# Mutating a nanobody against a death-on-curing family toxin

The target is a bacterial death-on-curing family toxin from a type II toxin-antitoxin system.

Target sequence: MSSPSRKFRKNKASYQIPSVFDLAAAYAAGIILNHPFVDGNKRTGFLAAYVFLIINGWTLTASEAEAVDAVLALAVKDIGETAFSKWLKDRAVRGPADEA

Starting nanobody (numbered sequentially, without an antibody scheme): EVQLVESGGGLVQAGDSLRLSCTASGRSFSIVLSAWFRQAPGKEREFVSVIIWDDGRTDYADSVRGRFSISADSAKNTVYLQMNSLKPEDTAVYYCAVAGYPDDKPDSFLGVEVHWGQGTQVTVSS

Structure prediction before any mutation:
């Protein structure tokens, strides 16, 4: 009998604090997707996300080519905002590991 | 050398308004975005607002949405934060940040420079 059945997350914590990566992805998606015919919006959208991560203590380990590819995928809707957030999170490293 | 000068902070009462300014000077570079952050004593720095200089698009943290308004004047290299209906929980040091690209790397996604102001204190008493 027994068994770890979970009733554990029964409170809907759906209103949890969004991660810094979710916020960064929202800025990029808002800029890129709301102005699809403006050519500079891809760089501006990526810059908004990247600056937001840097300001919050993260750096990206992506190459320029990877960054361009991810932004293009978001711009043509091959990936969505949630997938872009995961892309950022997968490539982010915490700066304080270093010290000083 | 890029320098940011913030001004406009001070001590006010709940319900009052303040307008912060942040002016960039020194070495020129192409500003793409400016933002305001704030840090209350004993807390982590948090995002307040952002503006994209190119098309004027803005965004705000939920805690300030509807009360604060960010704007920029590219002729003066200045970003503003209009803060209305101030509350005691808005008490913090407010920092502006300016981000962009140096003129010799116009196509780099990762060659961004970020510059920070030294902060201006806003205190809201009840």
């Amino acid at each position: 009998m027994s068994s770890p059945s979970r009733k554990f997350r029964k409170n809907k914590a759906s209103y949890q604090i969004p991660s810094v990566f979710d916020l960064a992805a929202a800025y990029a998606a808002g800029i890129i997707l709301n102005h699809p015919f403006v050519d500079g919006n891809k760089r501006t959208g990526f810059l908004a996300a990247y600056v937001f991560l840097i300001i919050n203590g993260w750096t990206l380990t992506a190459s320029e080519a990877e960054a361009v590819d991810a932004v293009l995928a978001l711009a043509v809707k091959d990936i969505g905002e949630t997938a872009f957030s995961k892309w950022l999170k997968d490539r982010a490293v915490r700066g304080p590991a270093d010290e000083a | 050398e890029v320098q940011l000068v913030e001004s406009g902070g001070g001590l006010v009462q709940a319900g009052d308004s303040l307008r912060l300014s942040c002016t960039a000077s020194g070495r020129s570079f192409s500003i793409v975005l400016s933002a305001w952050f704030r840090q209350a004593p004993g807390k982590e720095r948090e995002f307040v607002s952002v503006i994209i200089w190119d098309d004027g698009r803005t965004d705000y943290a939920d805690s300030v949405r509807g009360r604060f308004s960010i704007s920029a004047d590219s002729a003066k290299n200045t970003v503003y934060l209009q803060m209305n209906s101030l509350k005691p929980e808005d008490t913090a040091v407010y920092y502006c940040a300016v981000a962009g690209y140096p003129d010799d790397k116009p196509d780099s996604f990762l060659g961004v420079e970020v510059h920070w102001g030294q902060g201006t204190q806003v205190t809201v008493s009840s």

Nothing here has been assayed: every structure and every effect on binding is a model's prediction.

## 1. Y101Q/V114I

Once Y101Q/V114I is introduced, the nanobody is predicted to become a tighter binder. Both positions are in CDR3. Q101 rests against target L47 as the tyrosine did, while position 114 trades target V51 for I54 and I55 on the same helix. The longer isoleucine may suit that hydrophobic patch, but the credit can't be split between the mutations. Both carry forward into the parent sequence.

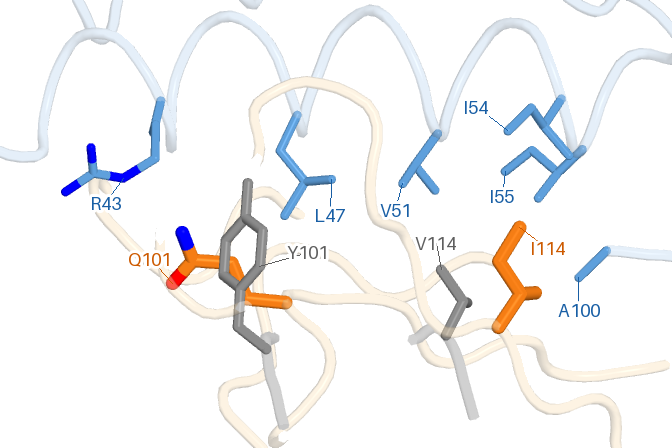
Y101Q/V114I with target R43, L47, V51, I54 and I55; old side chains are gray, new ones orange and target residues blue. The close-ups each come from a single predicted structure, whose polar contacts are dashed; the text follows the consensus of the predictions, so the two can differ.

## 2. A35N/D59R

A35N/D59R yields a mutant expected to grip the target far less firmly than the parent sequence. In the parent, A35 (CDR1) grazes target I55, and D59 (CDR2) lies against target Y27 and hydrogen-bonds to it. The mutant can't be placed reliably, so there are no new contacts to read. Crowding at 35 or charge reversal at 59 could be responsible, and both mutations are dropped.

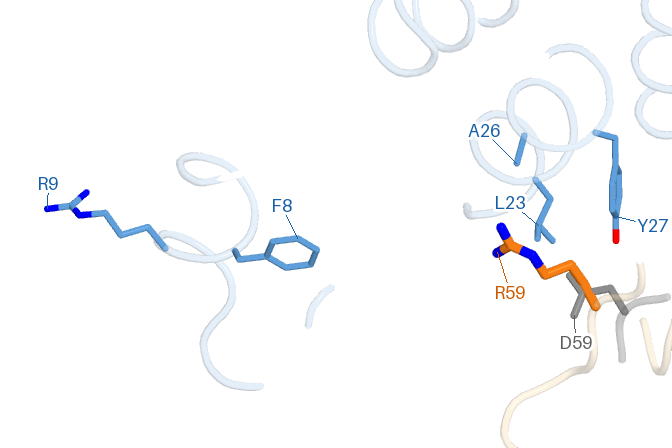
D59R with target F8, R9, L23, A26 and Y27.

## 3. S30R

Our calculations indicate that S30R favors complex formation with the target. Neither serine nor arginine makes a consistent contact from this CDR1 position in this comparison, so the contacts don't explain the gain. R30 joins the parent sequence.

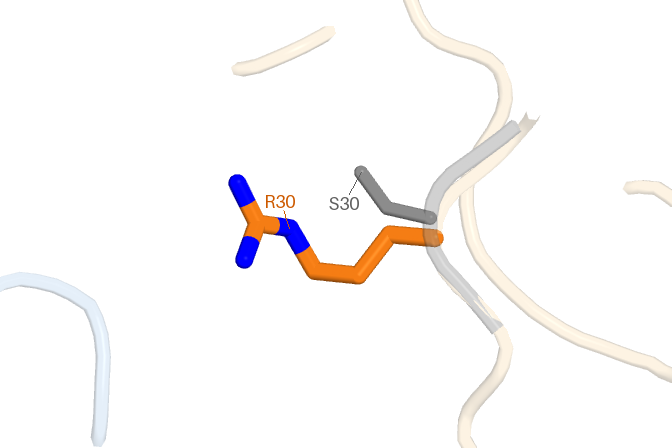
S30R, with no target residue near enough to draw.

## 4. I114F

The modeled complex suggests that I114F greatly loosens binding relative to the parent sequence. The CDR3 phenylalanine keeps target I55 but swaps I54 for V51, and the nanobody's framework W116 loses its own contact with I55. The ring is probably too bulky to share this patch with the tryptophan. I114 stays.

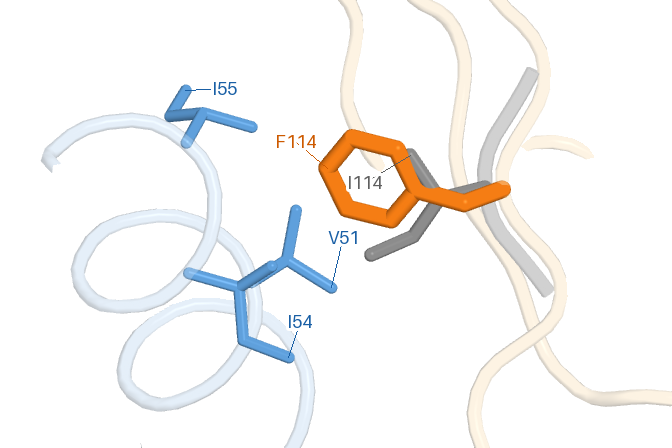
I114F with target V51, I54 and I55.

## 5. L33D

With L33D in CDR1, the predicted binding becomes much weaker. Leucine nestles against target A48, V51 and F52, whereas aspartate keeps only V51. Putting a carboxylate against nonpolar side chains likely costs hydration with nothing in return. The nanobody's R30 also ends up near the like-charged target R43. L33 is retained.

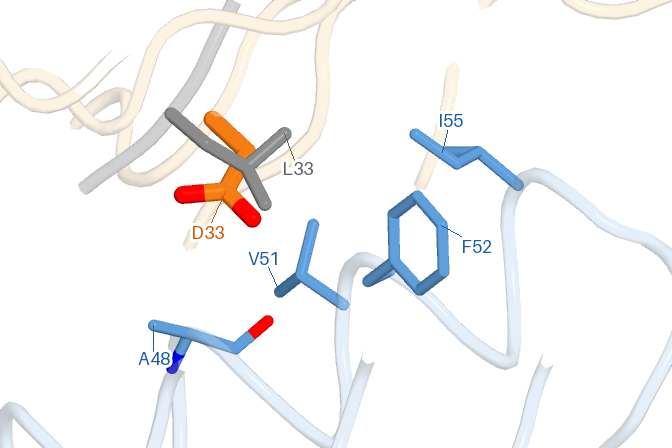
L33D with target A48, V51, F52 and I55.

## 6. I52Y

I52Y gives a nanobody that, in the model, holds the target less firmly than the parent sequence. The CDR2 tyrosine keeps isoleucine's contact with target Y27 and also reaches target A48, hydrogen-bonding to its backbone. However, nanobody V50 loses target Y27 and F52, and nanobody D54 loses target I31. The larger ring seems to gain its contacts at its neighbors' expense, so I52 stays.

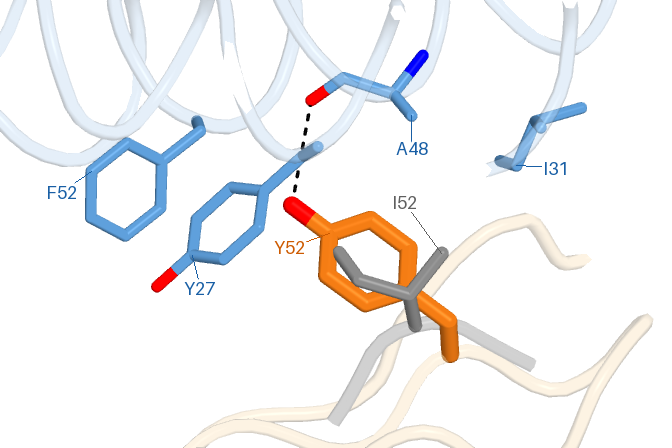
I52Y with target Y27, I31, A48 and F52.

## 7. V50L/D107S

The calculations indicate that V50L/D107S disfavors complex formation. In CDR2, valine touches both target Y27 and F52, while leucine keeps only Y27. Position 107 in CDR3 just brushes target R43 either way. The lost aromatic contact is a plausible cause, though removing a negative charge near an arginine could also matter. Neither mutation is kept.

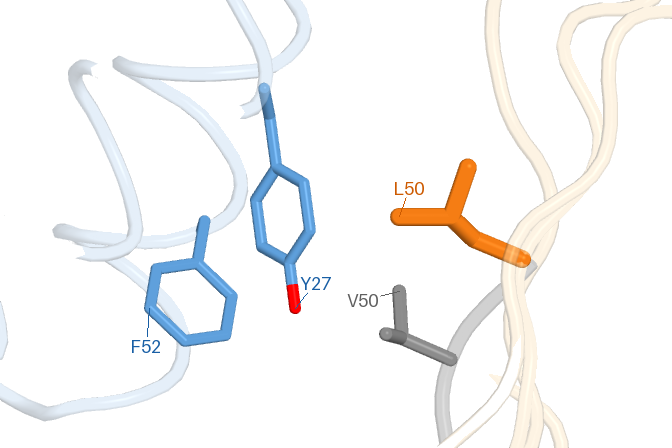
V50L with target Y27 and F52.

## 8. G111N

Modeling suggests that G111N tightens binding compared with the parent sequence. This CDR3 position only skims target L47 and E64, before and after, but framework F37 picks up a contact with target N56. Replacing glycine might steady the loop, though the contacts offer no direct explanation. N111 is carried forward.

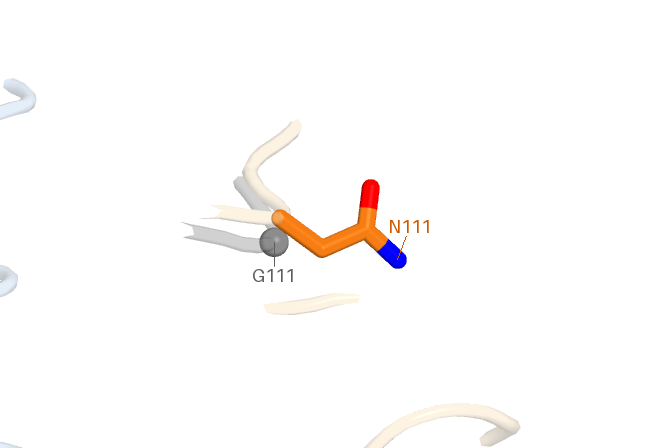
G111N, with no target residue close enough to show.

## 9. A99R/L110R

Once A99R/L110R is in place, the nanobody is expected to be a far weaker binder, and no dependable pose emerges. In the parent's CDR3, A99 sits against target V51. L110 lies against target F46, Y50, S63 and E64, with a backbone hydrogen bond to E64. Long, charged side chains probably fit poorly in these largely nonpolar sites, even with E64 nearby, though either mutation could be the culprit. The parent sequence stands.

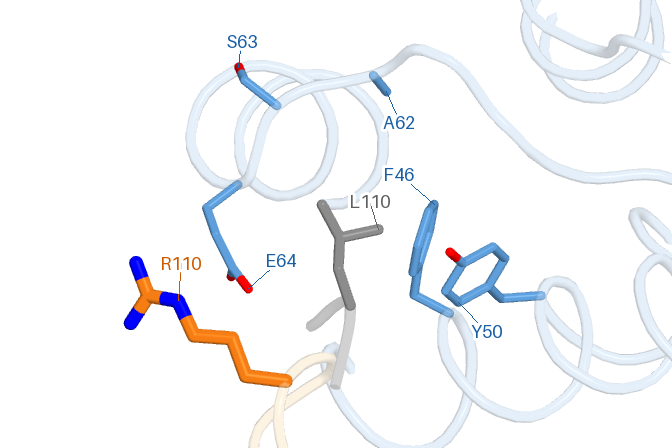
L110R, with the mutant laid onto the parent's pose, beside target F46, Y50, A62, S63 and E64.

## 10. D59S

D59S yields a mutant with a looser predicted grip than the parent sequence. Aspartate both packs against and hydrogen-bonds to target Y27, while serine hardly reaches it. This CDR2 position appears to need aspartate's reach and hydrogen-bond acceptor, which would also fit the result for A35N/D59R. D59 stays.

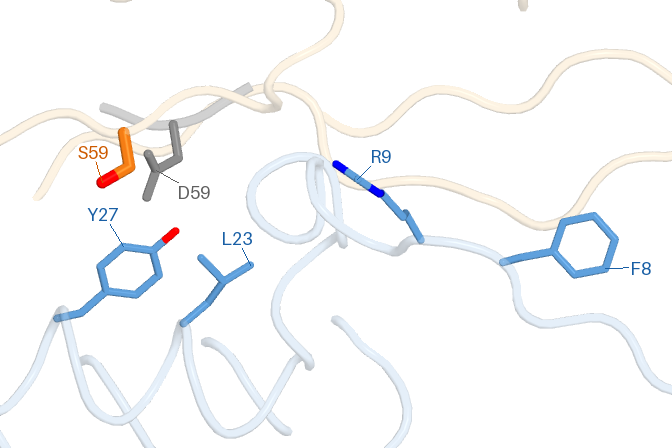
D59S with target F8, R9, L23 and Y27.

## 11. L33I/L110S

Our calculations indicate that L33I/L110S strongly disfavors complex formation. I33 touches target A48 in place of V51 and F52. S110 gives up leucine's packing and backbone hydrogen bond, leaving only a glancing contact with target E64.

The pose shifts too. Nanobody V32 loses target A48, and nanobody R30 loses the packing and hydrogen bond it makes with target T44 in the current parent. Shrinking 110 looks costly, but the different branching at 33 may contribute. Both leucines remain.

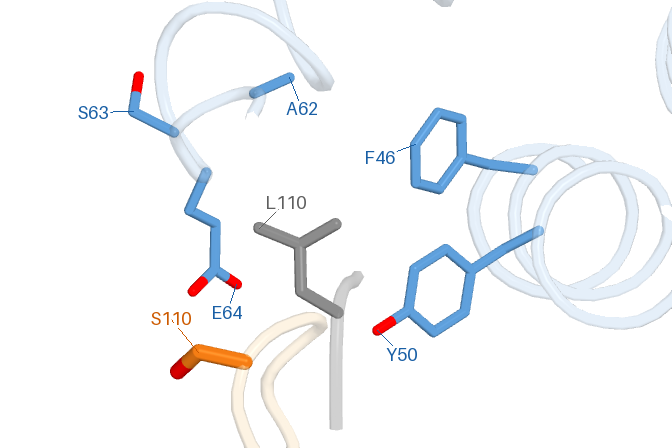
L110S with target F46, Y50, A62, S63 and E64.

## 12. D107G

The modeled complex suggests that D107G leaves binding about the same. Glycine, like aspartate, has only marginal contact with target R43, and nanobody R57 gains a hydrogen bond to the backbone of target A26 without evident benefit. The charge at 107 seems dispensable, which points toward V50L as the problem in mutant 7. The parent sequence keeps D107.

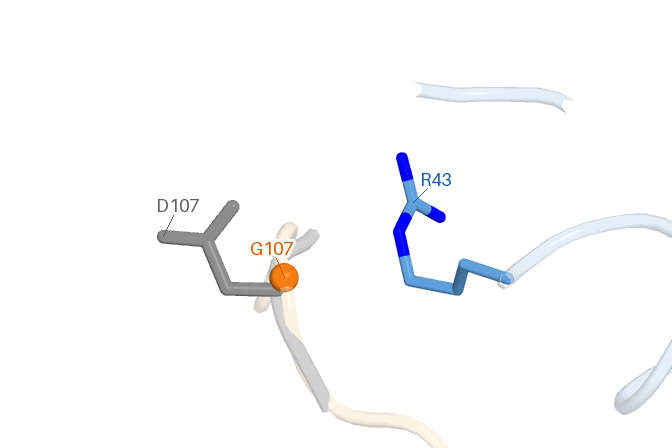
D107G with target R43.

## 13. D104G

With D104G, the nanobody is predicted to be neither appreciably tighter nor weaker. Neither residue at this CDR3 position contacts the target consistently, so there is presumably little to lose. The mutation is not carried forward.

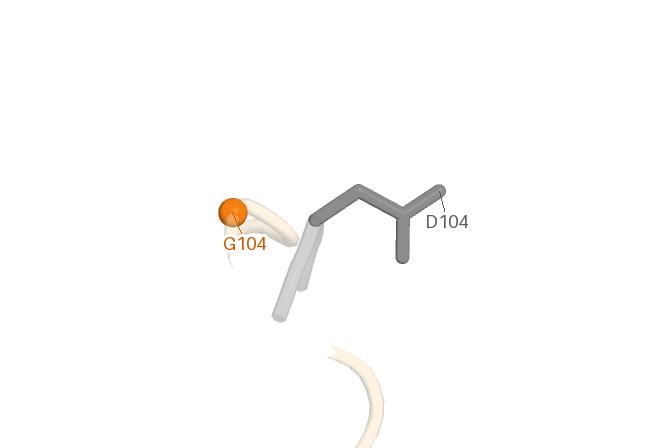
D104G, with no target residue within drawing distance.

## 14. A35L

A35L produces a mutant computed to grip the target much less firmly than the parent sequence. Leucine packs against target I55, which alanine only grazes, but nanobody R30 loses target T44 and nanobody V32 loses target A48. The added bulk may wedge the rest of CDR1 away. Together with A35N/D59R, this suggests little spare room at 35, and alanine stays.

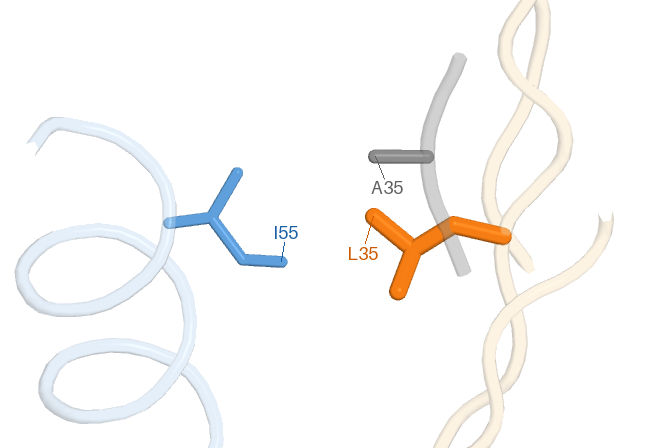
A35L with target I55.

## 15. R57V

The calculations indicate that R57V is roughly neutral toward complex formation. Both side chains lean on target Y27 from CDR2, so nonpolar contact seems sufficient here and the positive charge unnecessary. The parent sequence keeps R57.

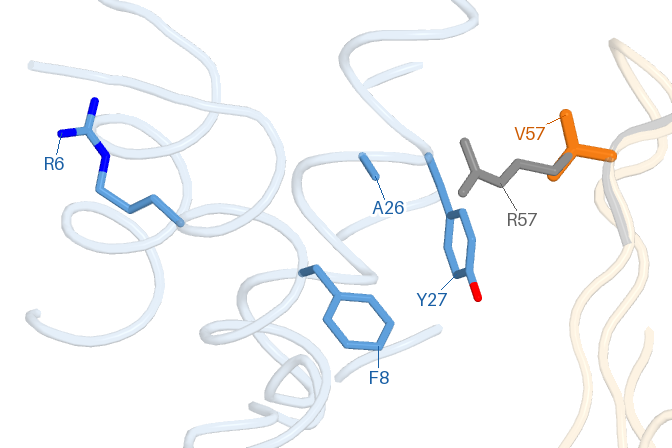
R57V with target R6, F8, A26 and Y27.

## 16. F109P/L110F

The model suggests that F109P/L110F sharply loosens binding versus the parent sequence. In CDR3, F109 spans target K42, R43, F46, A67, V68 and V71, while proline touches only F46 and E64. F110 keeps leucine's packing partners and adds target L60, A62 and A67, but both positions lose their backbone hydrogen bonds to E64. Proline has no amide hydrogen to donate and can't fill the ring's space, so it is the likelier cause, though neither mutation is tested alone. Both are discarded.

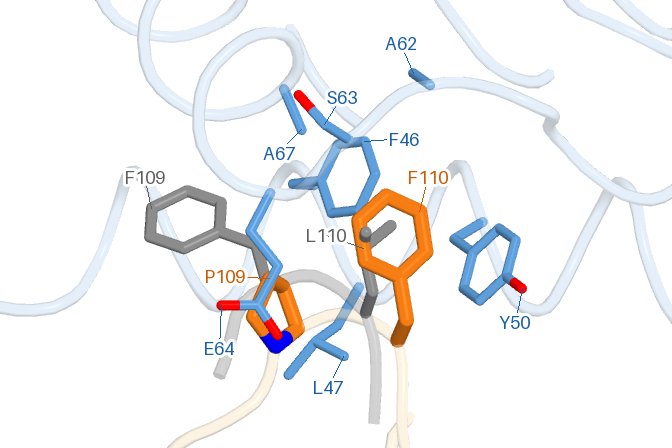
F109P/L110F with target F46, L47, Y50, A62, S63, E64 and A67.

## What this target wants from a binder

The best design is the mutant from step 8, S30R/Y101Q/G111N/V114I, which is predicted to bind far more tightly than the starting nanobody, with a confidently modeled interface.

Final sequence: EVQLVESGGGLVQAGDSLRLSCTASGRSFRIVLSAWFRQAPGKEREFVSVIIWDDGRTDYADSVRGRFSISADSAKNTVYLQMNSLKPEDTAVYYCAVAGQPDDKPDSFLNVEIHWGQGTQVTVSS

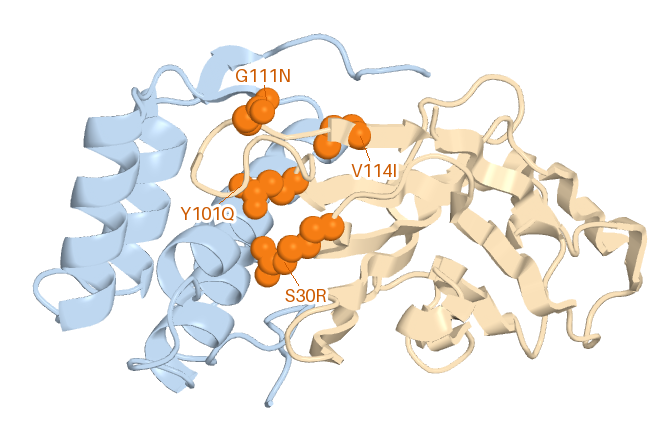
The final complex, with the target pale blue, the nanobody pale orange and side chains that differ from the start as orange spheres.

The predictions favor closely fitted hydrophobic side chains along the target helix running from K42 to N56. In CDR3, keep F109 and L110 around target F46, along with their backbone hydrogen bonds to target E64, which nanobody S108 also engages. Medium-sized aliphatic residues suit the other end of the helix, with nanobody L33 against target V51 and F52, and I114 beside W116 against target I55. Nanobody positions 35 and 99 look best left as alanine.

At target Y27, the models favor compact, branched V50 and I52 in CDR2, plus D59 for the hydrogen bond. They also prefer R30 and N111 in the nanobody, for less clear reasons, while positions 57, 104 and 107 tolerate the single mutations tried.

Avoid putting charge on the nonpolar face, shrinking the CDR3 anchors, or adding bulk at nanobody positions 35, 52 and 114. A larger side chain can gain a contact while its neighbors lose theirs, and here that trade is predicted to weaken binding.